The target was a VOC family protein from the bacterial genus Limosilactobacillus, and the sequence studied may have been only one domain of it. The VOC superfamily is best known for metal-dependent enzymes such as glyoxalase I. The binder was a nanobody, a single antibody domain of 124 residues that meets its target mainly through three loops, CDR1, CDR2 and CDR3. Both chains were numbered sequentially from their first residue.

Target sequence: MRMRRLDDITIFVRDLEKSRLFYHELFDMPIIDDQSAADLVTVRCGHQLIRLRAADEAHQSMIGKAAFSMVARDSMHDIVHHFISYEVDVKEQPHQANGAEGAMEEIKIADPDNNTINVVVYQNK

Starting nanobody: DVQLVESGGGLVQPGGSLRLSCAYSGSTSSISIIDWYRQAPGKERELVAGIVIAHGGGADSTNYADSVKGRFTISRDSAKNTVYLQMNSLKPEDTAVYYCNAILNEGGKFRHYWGQGTQVTVSS

Backbone model:
Amino acid sequence: MRMRRLDDITIFVRDLEKSRLFYHELFDMPIIDDQSAADLVTVRCGHQLIRLRAADEAHQSMIGKAAFSMVARDSMHDIVHHFISYEVDVKEQPHQANGAEGAMEEIKIADPDNNTINVVVYQNK
Amino acid sequence: DVQLVESGGGLVQPGGSLRLSCAYSGSTSSISIIDWYRQAPGKERELVAGIVIAHGGGADSTNYADSVKGRFTISRDSAKNTVYLQMNSLKPEDTAVYYCNAILNEGGKFRHYWGQGTQVTVSS
């Protein structure tokens, strides 16, 4: 069996509306399926999906336990200014790192549940 | 807190060059970005160029307004805690007060600090 790519991730959230606004507005991610009555909203990040699921009592311990990276095409300079405009909580200042495509710049921010979101930019080509 | 001191402004003929300096001091390890802004009389302050400070030894990333690309170069000397703006092929429309701005990440929040500005006048 050979896996081809990640299709989606699921993030358990405390406040579904707040997380929906964060991902949709900050990252310009289209809402492709809004099932808020079923505690689920799905947004698109490029070729992948992010499923935002309101945590029930059985899943409270999963809130804030996610960490993942997303690639931006903007410059790190413009990304930082964008985050200032949205008053984003920054966990780590911009720094150099290595990712799936090689050398990159990375900034670490917090989402509404204090999940670690790595926003990364590759400078090749 | 950081303090910013701009210098290097002056009067220059069209086609000439100037180098502006922004010396920064204080909580310098918290600086994420240093930007140059300019403000001409009767106009709003506009971004000219910016530099993302690479903590940990990597190369700094730079950004430029379209109106200055190819003419202006931003750089940093980390040993001197100074950011430079090299301005070549100056035009009368580059006449403005130039301001240095530092953006710090302090406790997960960004803070802005401004210098006093330095006048650049491009005129015959």

The site combined a target helix, running through Met76, His77, Val80, His81 and Ile84, with the loop that follows it, including Asp89, Val90, Gln93 and Pro94, and with strand residues Gln96 and Glu105. It was thus partly greasy, partly polar and, at Asp89 and Glu105, acidic. In the starting nanobody, Ile33 and Asp35 of CDR1 and Val52 of CDR2 met the helix around His77, while Ile103, Gly108, Lys109 and Phe110 of CDR3 covered Ile84, Asp89 and Val90. Both the complexes and the verdicts on binding were computed, by scoring interfaces that a model had generated, and nothing was measured. Each mutant was compared with the incumbent, the best design so far, which at first was the starting nanobody.

The first mutant combined three changes, Ser30 to Arg and Asp35 to Glu in CDR1 and Gly50 to Tyr beside CDR2. It was less likely to bind than the incumbent, by the model, and was set aside. In the incumbent, the backbone of Ser30 hydrogen-bonded to the target's Gln93, Asp35 hydrogen-bonded to His77 and His81, and Gly50 only grazed His77. None of the three new side chains could be placed with confidence. All three were larger than those they replaced, which may have strained the fit, but the trial could not say which one mattered.

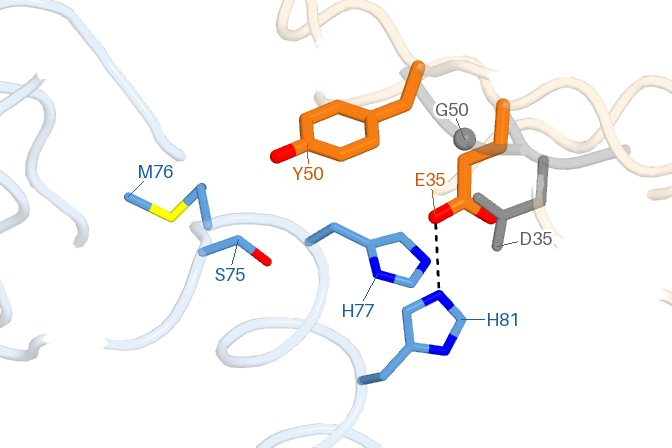
Close-up of Asp35 to Glu and Gly50 to Tyr, with the old side chains in gray, the new ones in orange, and the target's Ser75, Met76, His77 and His81 in blue. Dashes in these pictures mark polar contacts in a single prediction; the text counts only contacts that most of the models share.

The next mutant carried a single change in CDR3, Gly108 to Ala. By the model it was less likely to bind, and the incumbent stayed. Gly108 had paired backbone to backbone with the target's Val90 through a hydrogen bond, and with Ala there the local arrangement was no longer predicted with confidence. Alanine adds only a methyl group, so the likely inference is that little room was available at this point.

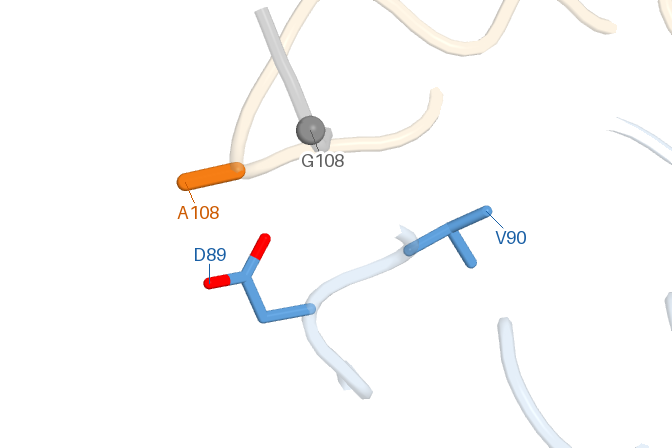
Close-up of Gly108 to Ala, with the target's Asp89 and Val90.

In CDR1, Ser32 to Arg was then tried. The mutant was much less likely to bind, by the model, and was not kept. Ser32 had made only slight contact with the target's Gln93 and Pro94, and the arginine found no reliable position. A long, charged side chain probably suited these uncharged neighbors poorly.

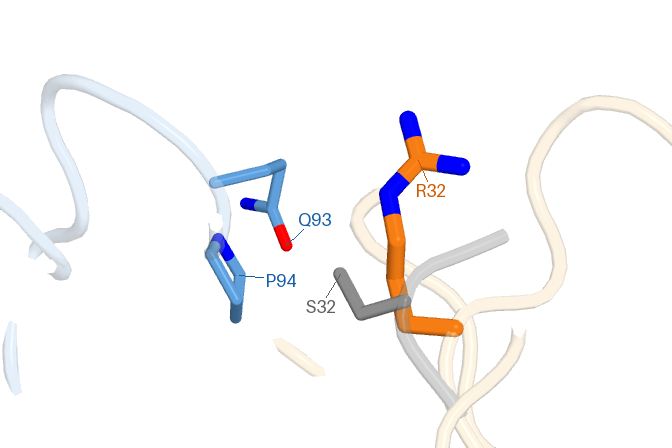
Close-up of Ser32 to Arg, with the target's Gln93 and Pro94.

The neighboring residue was altered in the mutant Ile33 to Asn. This too was much less likely to bind, according to the model, and the incumbent was unchanged. Ile33 had rested against the target's His77 and Val80, whereas the asparagine had no dependable placement. Exchanging a greasy side chain for a polar one probably cost the contact with Val80 most.

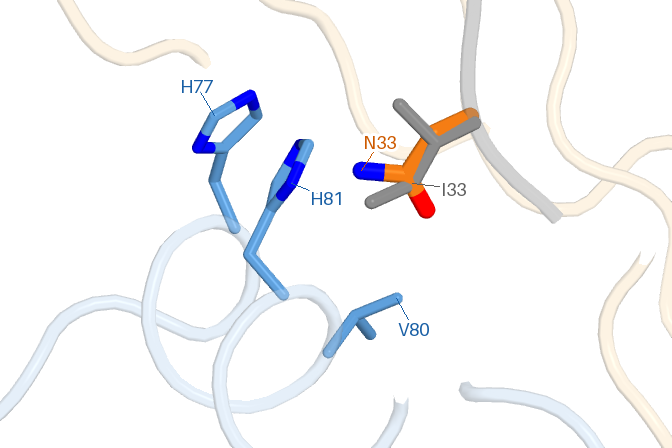
Close-up of Ile33 to Asn, with the target's His77, Val80 and His81.

In CDR2, Ile53 to Ser gave a mutant that was about as likely to bind as the incumbent, by the model, so the incumbent was retained. Isoleucine and serine alike only skimmed the target's Pro94. The binder's His55 gained a contact with Gln93, without visible benefit. Position 53 seemed to lie at the margin of the interface, where the side chain mattered little.

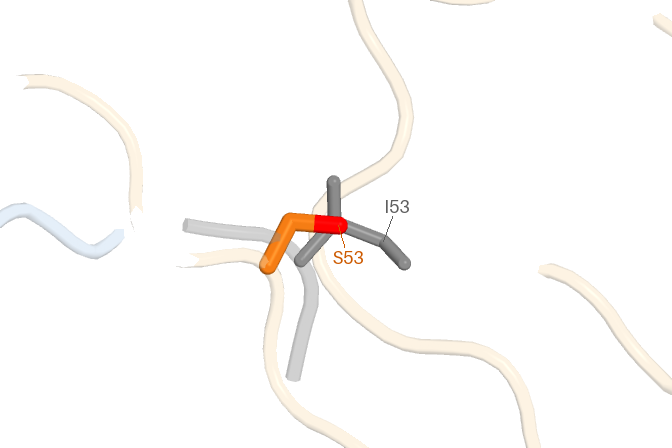
Close-up of Ile53 to Ser, where no target residue lies close enough to be drawn.

Position 108 was revisited with Gly108 to Glu. By the model's estimate the mutant was less likely to bind, and it was dropped. The backbone hydrogen bond between Gly108 and the target's Val90 was no longer seen, and the glutamate lay against the target's Asp89. Two negative charges so close together would be expected to repel each other.

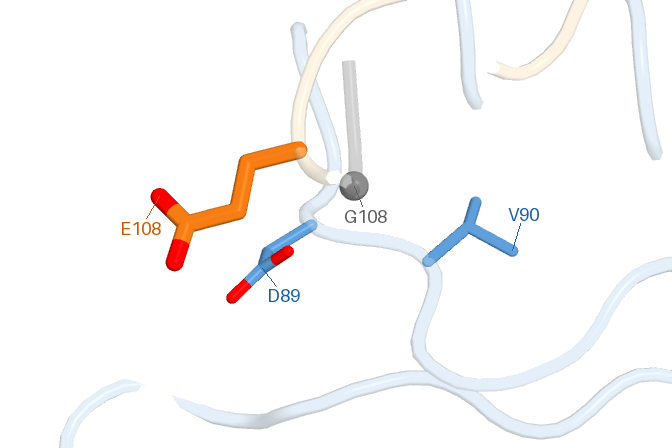
Close-up of Gly108 to Glu, with the target's Asp89 and Val90.

Another CDR3 mutant carried Phe110 to Glu. It was much less likely to bind, by the model, and the incumbent stood. Phe110 had covered the target's Val80, Ile84 and Val90, and the glutamate could not be modelled there with confidence. A negative charge facing three hydrophobic residues offers a plausible reason.

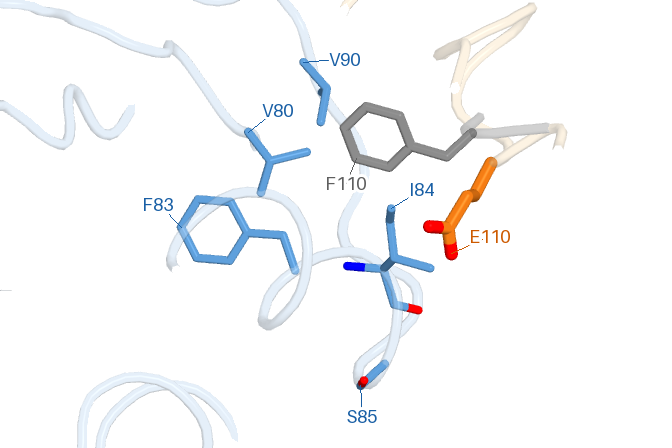
Close-up of Phe110 to Glu, laid onto the earlier design's pose, with the target's Val80, Phe83, Ile84, Ser85 and Val90.

The following mutant joined three changes, Gly50 to Glu, Val52 to Ile and Phe110 to Leu. The model made it much less likely to bind, and it was not carried forward. Gly50 had just touched the target's His77, Val52 had lain against Met76, His77 and Pro94, and Phe110 had covered Val80, Ile84 and Val90. No replacement was placed reliably. Two of the changes kept a hydrophobic side chain and one introduced a charge, but the trial did not separate their effects.

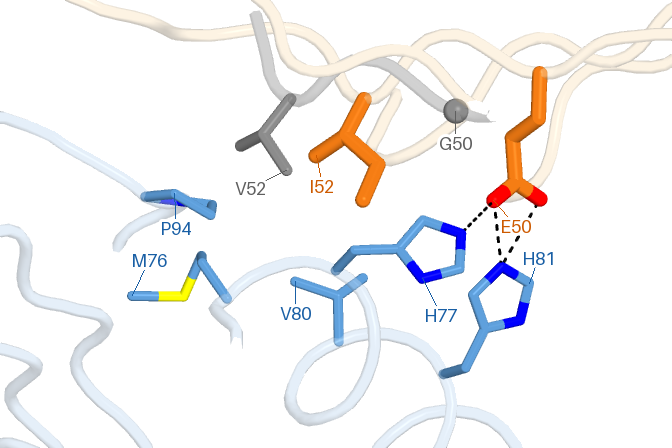
Close-up of Gly50 to Glu and Val52 to Ile, with the target's Met76, His77, Val80, His81 and Pro94.

Three changes also came together in the mutant with Ser29 to Gly, Ile103 to Thr and Gly108 to Val. It was much less likely to bind, by the model, so the incumbent remained. Before the changes, Ser29 brushed the target's Gln93, Ile103 met Ile84, and Gly108 held its backbone hydrogen bond to Val90. All three sites lost a confident placement. Valine at 108 was bulkier and threonine at 103 more polar, and either could have contributed.

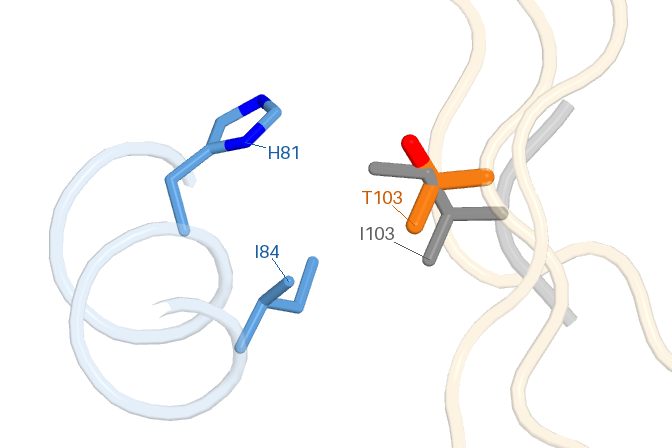
Close-up of Ile103 to Thr, with the target's His81 and Ile84.

Ile103 to Phe was next tested alone. The mutant was less likely to bind, as the model saw it, and was rejected. The phenylalanine kept the contact with the target's Ile84 and added one with His81, while the binder's Asn63 lost its hydrogen bond to Asp78. The contacts did not clearly explain the result, and a wider side chain had brought no predicted advantage.

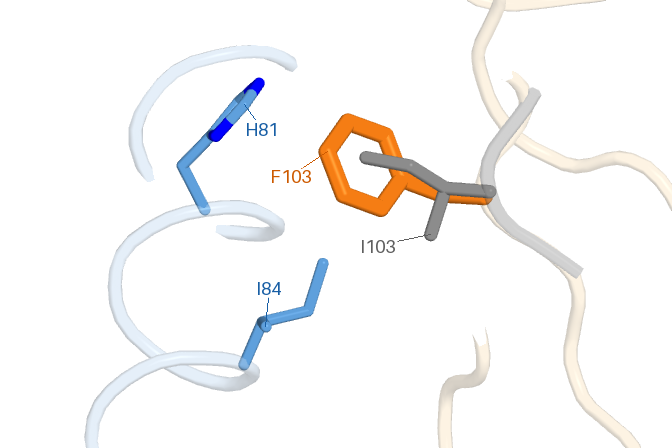
Close-up of Ile103 to Phe, with the target's His81 and Ile84.

Ala54 to His followed in CDR2. This mutant was much more likely to bind, by the model, and it became the incumbent. Ala54 had made no steady contact with the target. The histidine lay against Pro94, His95, Gln96 and Glu105 and hydrogen-bonded to Gln96 and Glu105. A larger, polar side chain able to hydrogen-bond probably suited this polar, acidic patch. Elsewhere, the binder's His112 gained contact with Ile84, and Asn63 lost its hydrogen bond to Asp78.

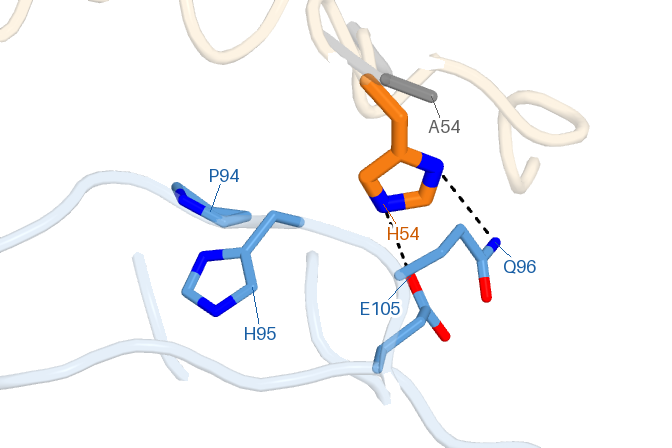
Close-up of Ala54 to His, with the target's Pro94, His95, Gln96 and Glu105.

With His54 in place, Ser29 to Ala was tried in CDR1. The mutant was about as likely to bind, by the model, and the incumbent was kept. Residue 29 hydrogen-bonded to the target's Gln93 through its backbone, and did so with either side chain. Removing the serine hydroxyl therefore probably cost nothing that the interface used.

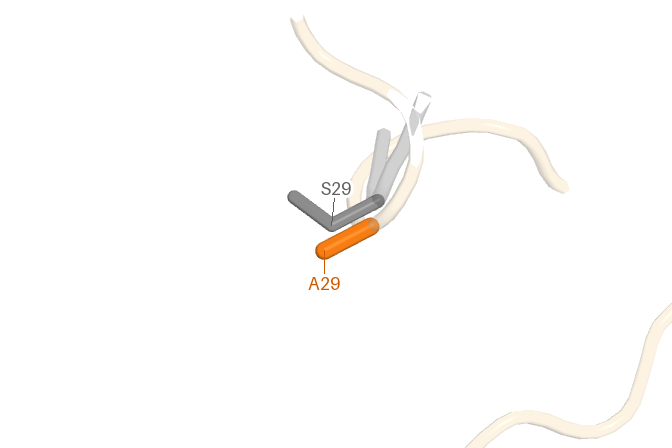
Close-up of Ser29 to Ala, where no target residue lies close enough to be drawn.

Another triple mutant held Asp35 to Phe, Gly58 to Asp and Gly108 to Asp. By the model it was much less likely to bind, and it went no further. Asp35 had hydrogen-bonded to the target's His77 and His81, Gly58 had barely reached Gln96, and Gly108 had paired with the backbone of Val90. None of the new residues was confidently positioned. Phenylalanine could not replace the hydrogen bonds of the aspartate side chain, though the other two changes may have done harm as well.

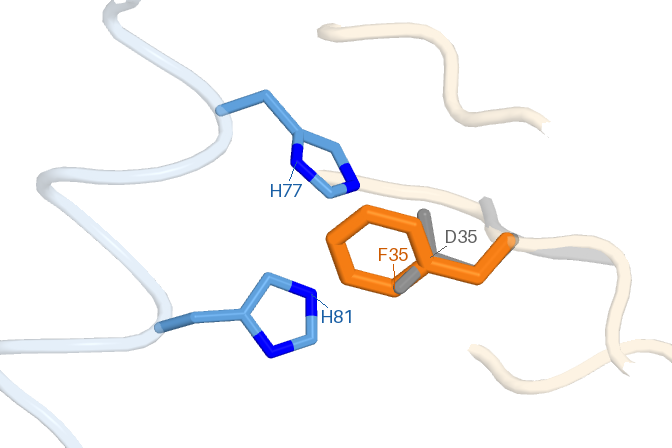
Close-up of Asp35 to Phe, laid onto the earlier design's pose, with the target's His77 and His81.

Ser32 to Arg was then repeated in the presence of His54. Again the mutant was much less likely to bind, by the model, and the incumbent held. Ser32 now hydrogen-bonded to the target's Gln93 and touched Pro94, but the arginine again had no trustworthy position. Its size and charge remained the likeliest objection.

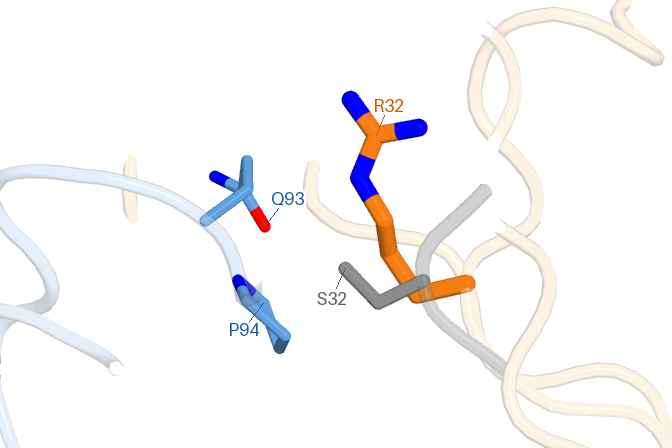
Close-up of Ser32 to Arg in the design carrying His54, with the target's Gln93 and Pro94.

The next mutant combined Ile53 to Val, Lys109 to Thr and Phe110 to Tyr. It was much less likely to bind, in the model's judgment, and was discarded. Lys109 had formed a salt bridge with the target's Asp89 and a hydrogen bond to the backbone of Glu87, and the threonine made neither. Tyr110 kept Ile84 and Val90 and gained a hydrogen bond to Gln93, but gave up Val80 and Ile107. Val53 lost the faint touch on Pro94. Loss of the positive charge facing Asp89 was a likely contributor, though not one the trial isolated.

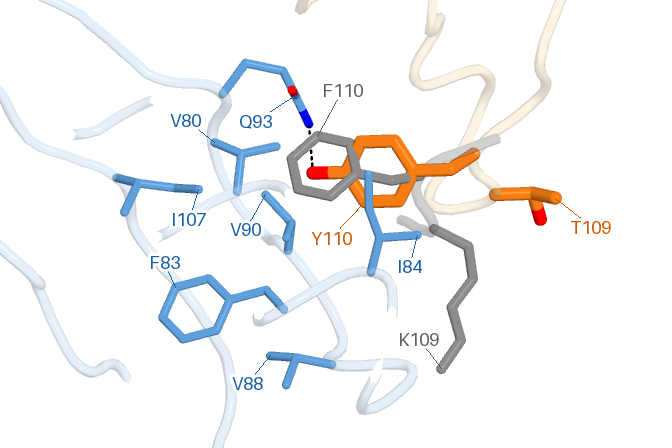
Close-up of Lys109 to Thr and Phe110 to Tyr, with the target's Val80, Phe83, Ile84, Val88, Val90, Gln93 and Ile107.

Glu106 to Arg, Phe110 to Leu and His112 to Met were introduced together in CDR3. The mutant was more likely to bind, by the model, and became the incumbent. Residue 106 had no steady target contact before or after. Leu110 kept Ile84 and Val90 but lost Val80 and Ile107, while Met112 stayed against Ile84. Nearby, the binder's Ile103 reached Val80, and the side chain of Asn105 hydrogen-bonded to the backbone of Val90. These gains may have offset the losses, but the credit could not be divided among the three changes.

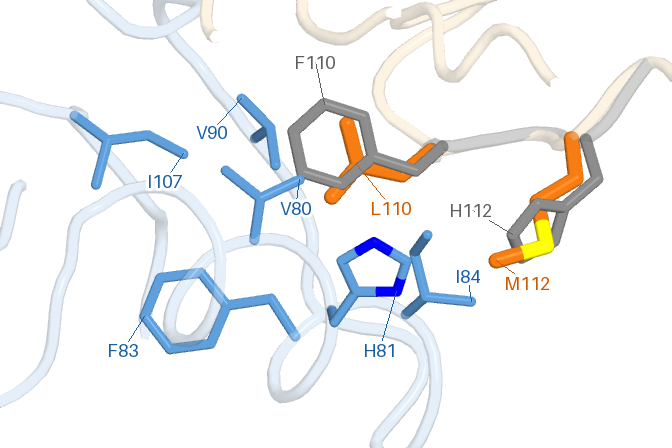
Close-up of Phe110 to Leu and His112 to Met, with the target's Val80, His81, Phe83, Ile84, Val90 and Ile107.

In CDR2, Gly58 to Glu was tested on this new incumbent. The mutant was less likely to bind, by the model, and was not adopted. Gly58 had barely met the target's Gln96, and the glutamate lay firmly against it. At the same time, the binder's His54 lost its contact with Pro94. The larger side chain may have disturbed its neighbor, so that one contact was gained at the expense of another.

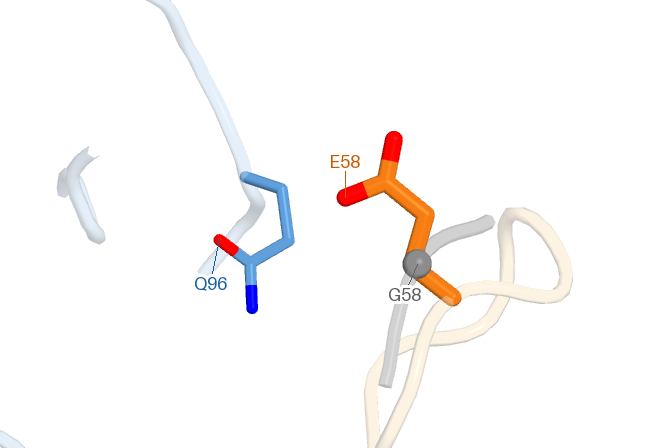
Close-up of Gly58 to Glu, with the target's Gln96.

Ser32 to Val returned to CDR1. This mutant was more likely to bind, by the model, and took over as the incumbent. Ser32 had hydrogen-bonded to the target's Gln93 and touched Pro94. Valine gave up that hydrogen bond but lay against Val80, Gln93 and Pro94. The binder's Asn105 moved its hydrogen bond from the backbone of Val90 to Gln93. A compact, uncharged, hydrophobic side chain probably matched Val80 and Pro94 better than serine did.

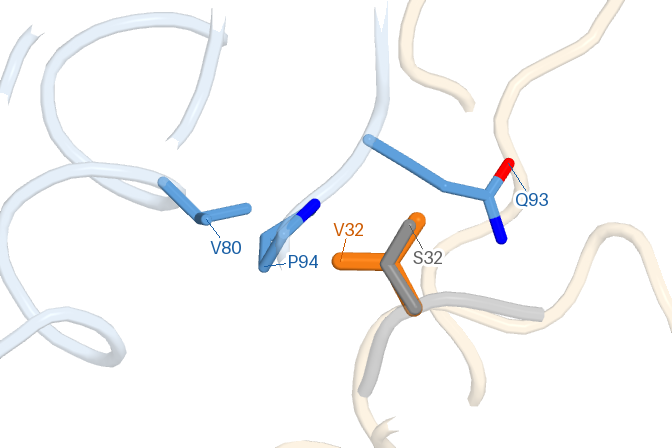
Close-up of Ser32 to Val, with the target's Val80, Gln93 and Pro94.

That mutant was the best design overall. It carried Ser32 to Val, Ala54 to His, Glu106 to Arg, Phe110 to Leu and His112 to Met, and was much more likely to bind than the starting nanobody, by the model.

Final nanobody: DVQLVESGGGLVQPGGSLRLSCAYSGSTSSIVIIDWYRQAPGKERELVAGIVIHHGGGADSTNYADSVKGRFTISRDSAKNTVYLQMNSLKPEDTAVYYCNAILNRGGKLRMYWGQGTQVTVSS

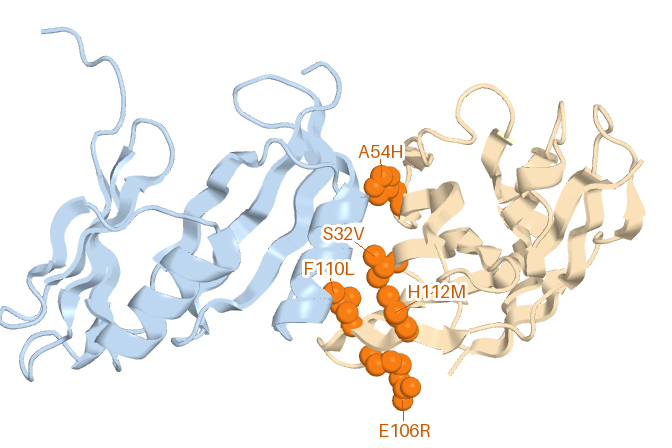
The whole final complex, with the target in pale blue, the binder in pale orange, and the side chains that differ from the start as orange spheres.

Taken together, the predictions favored a binder that set hydrophobic side chains against the target's helix and polar or charged ones around it. In CDR1, position 32 wanted a compact hydrophobic residue, with valine preferred to serine and arginine strongly disfavored, and position 33 wanted isoleucine rather than asparagine. In CDR3, position 110 called for a hydrophobic side chain over Ile84 and Val90. Glutamate there was strongly disfavored, while leucine appeared in both a favored and a disfavored combination, so its own effect stayed open. Isoleucine was the best residue tried at 103.

Around this core, histidine at 54 gave the clearest predicted gain, through Gln96 and Glu105. Asp35, facing His77 and His81, and Lys109, facing Asp89, appeared worth keeping, although they were replaced only in combinations. Glycine was favored at 108, where both alanine and glutamate alone were predicted to weaken binding, and at 58, where glutamate did the same. Positions 29 and 53 tolerated the small changes tried singly. The main things to avoid, on these predictions, were charge against the hydrophobic helix, negative charge beside Asp89, and added bulk where the backbone of residue 108 met Val90.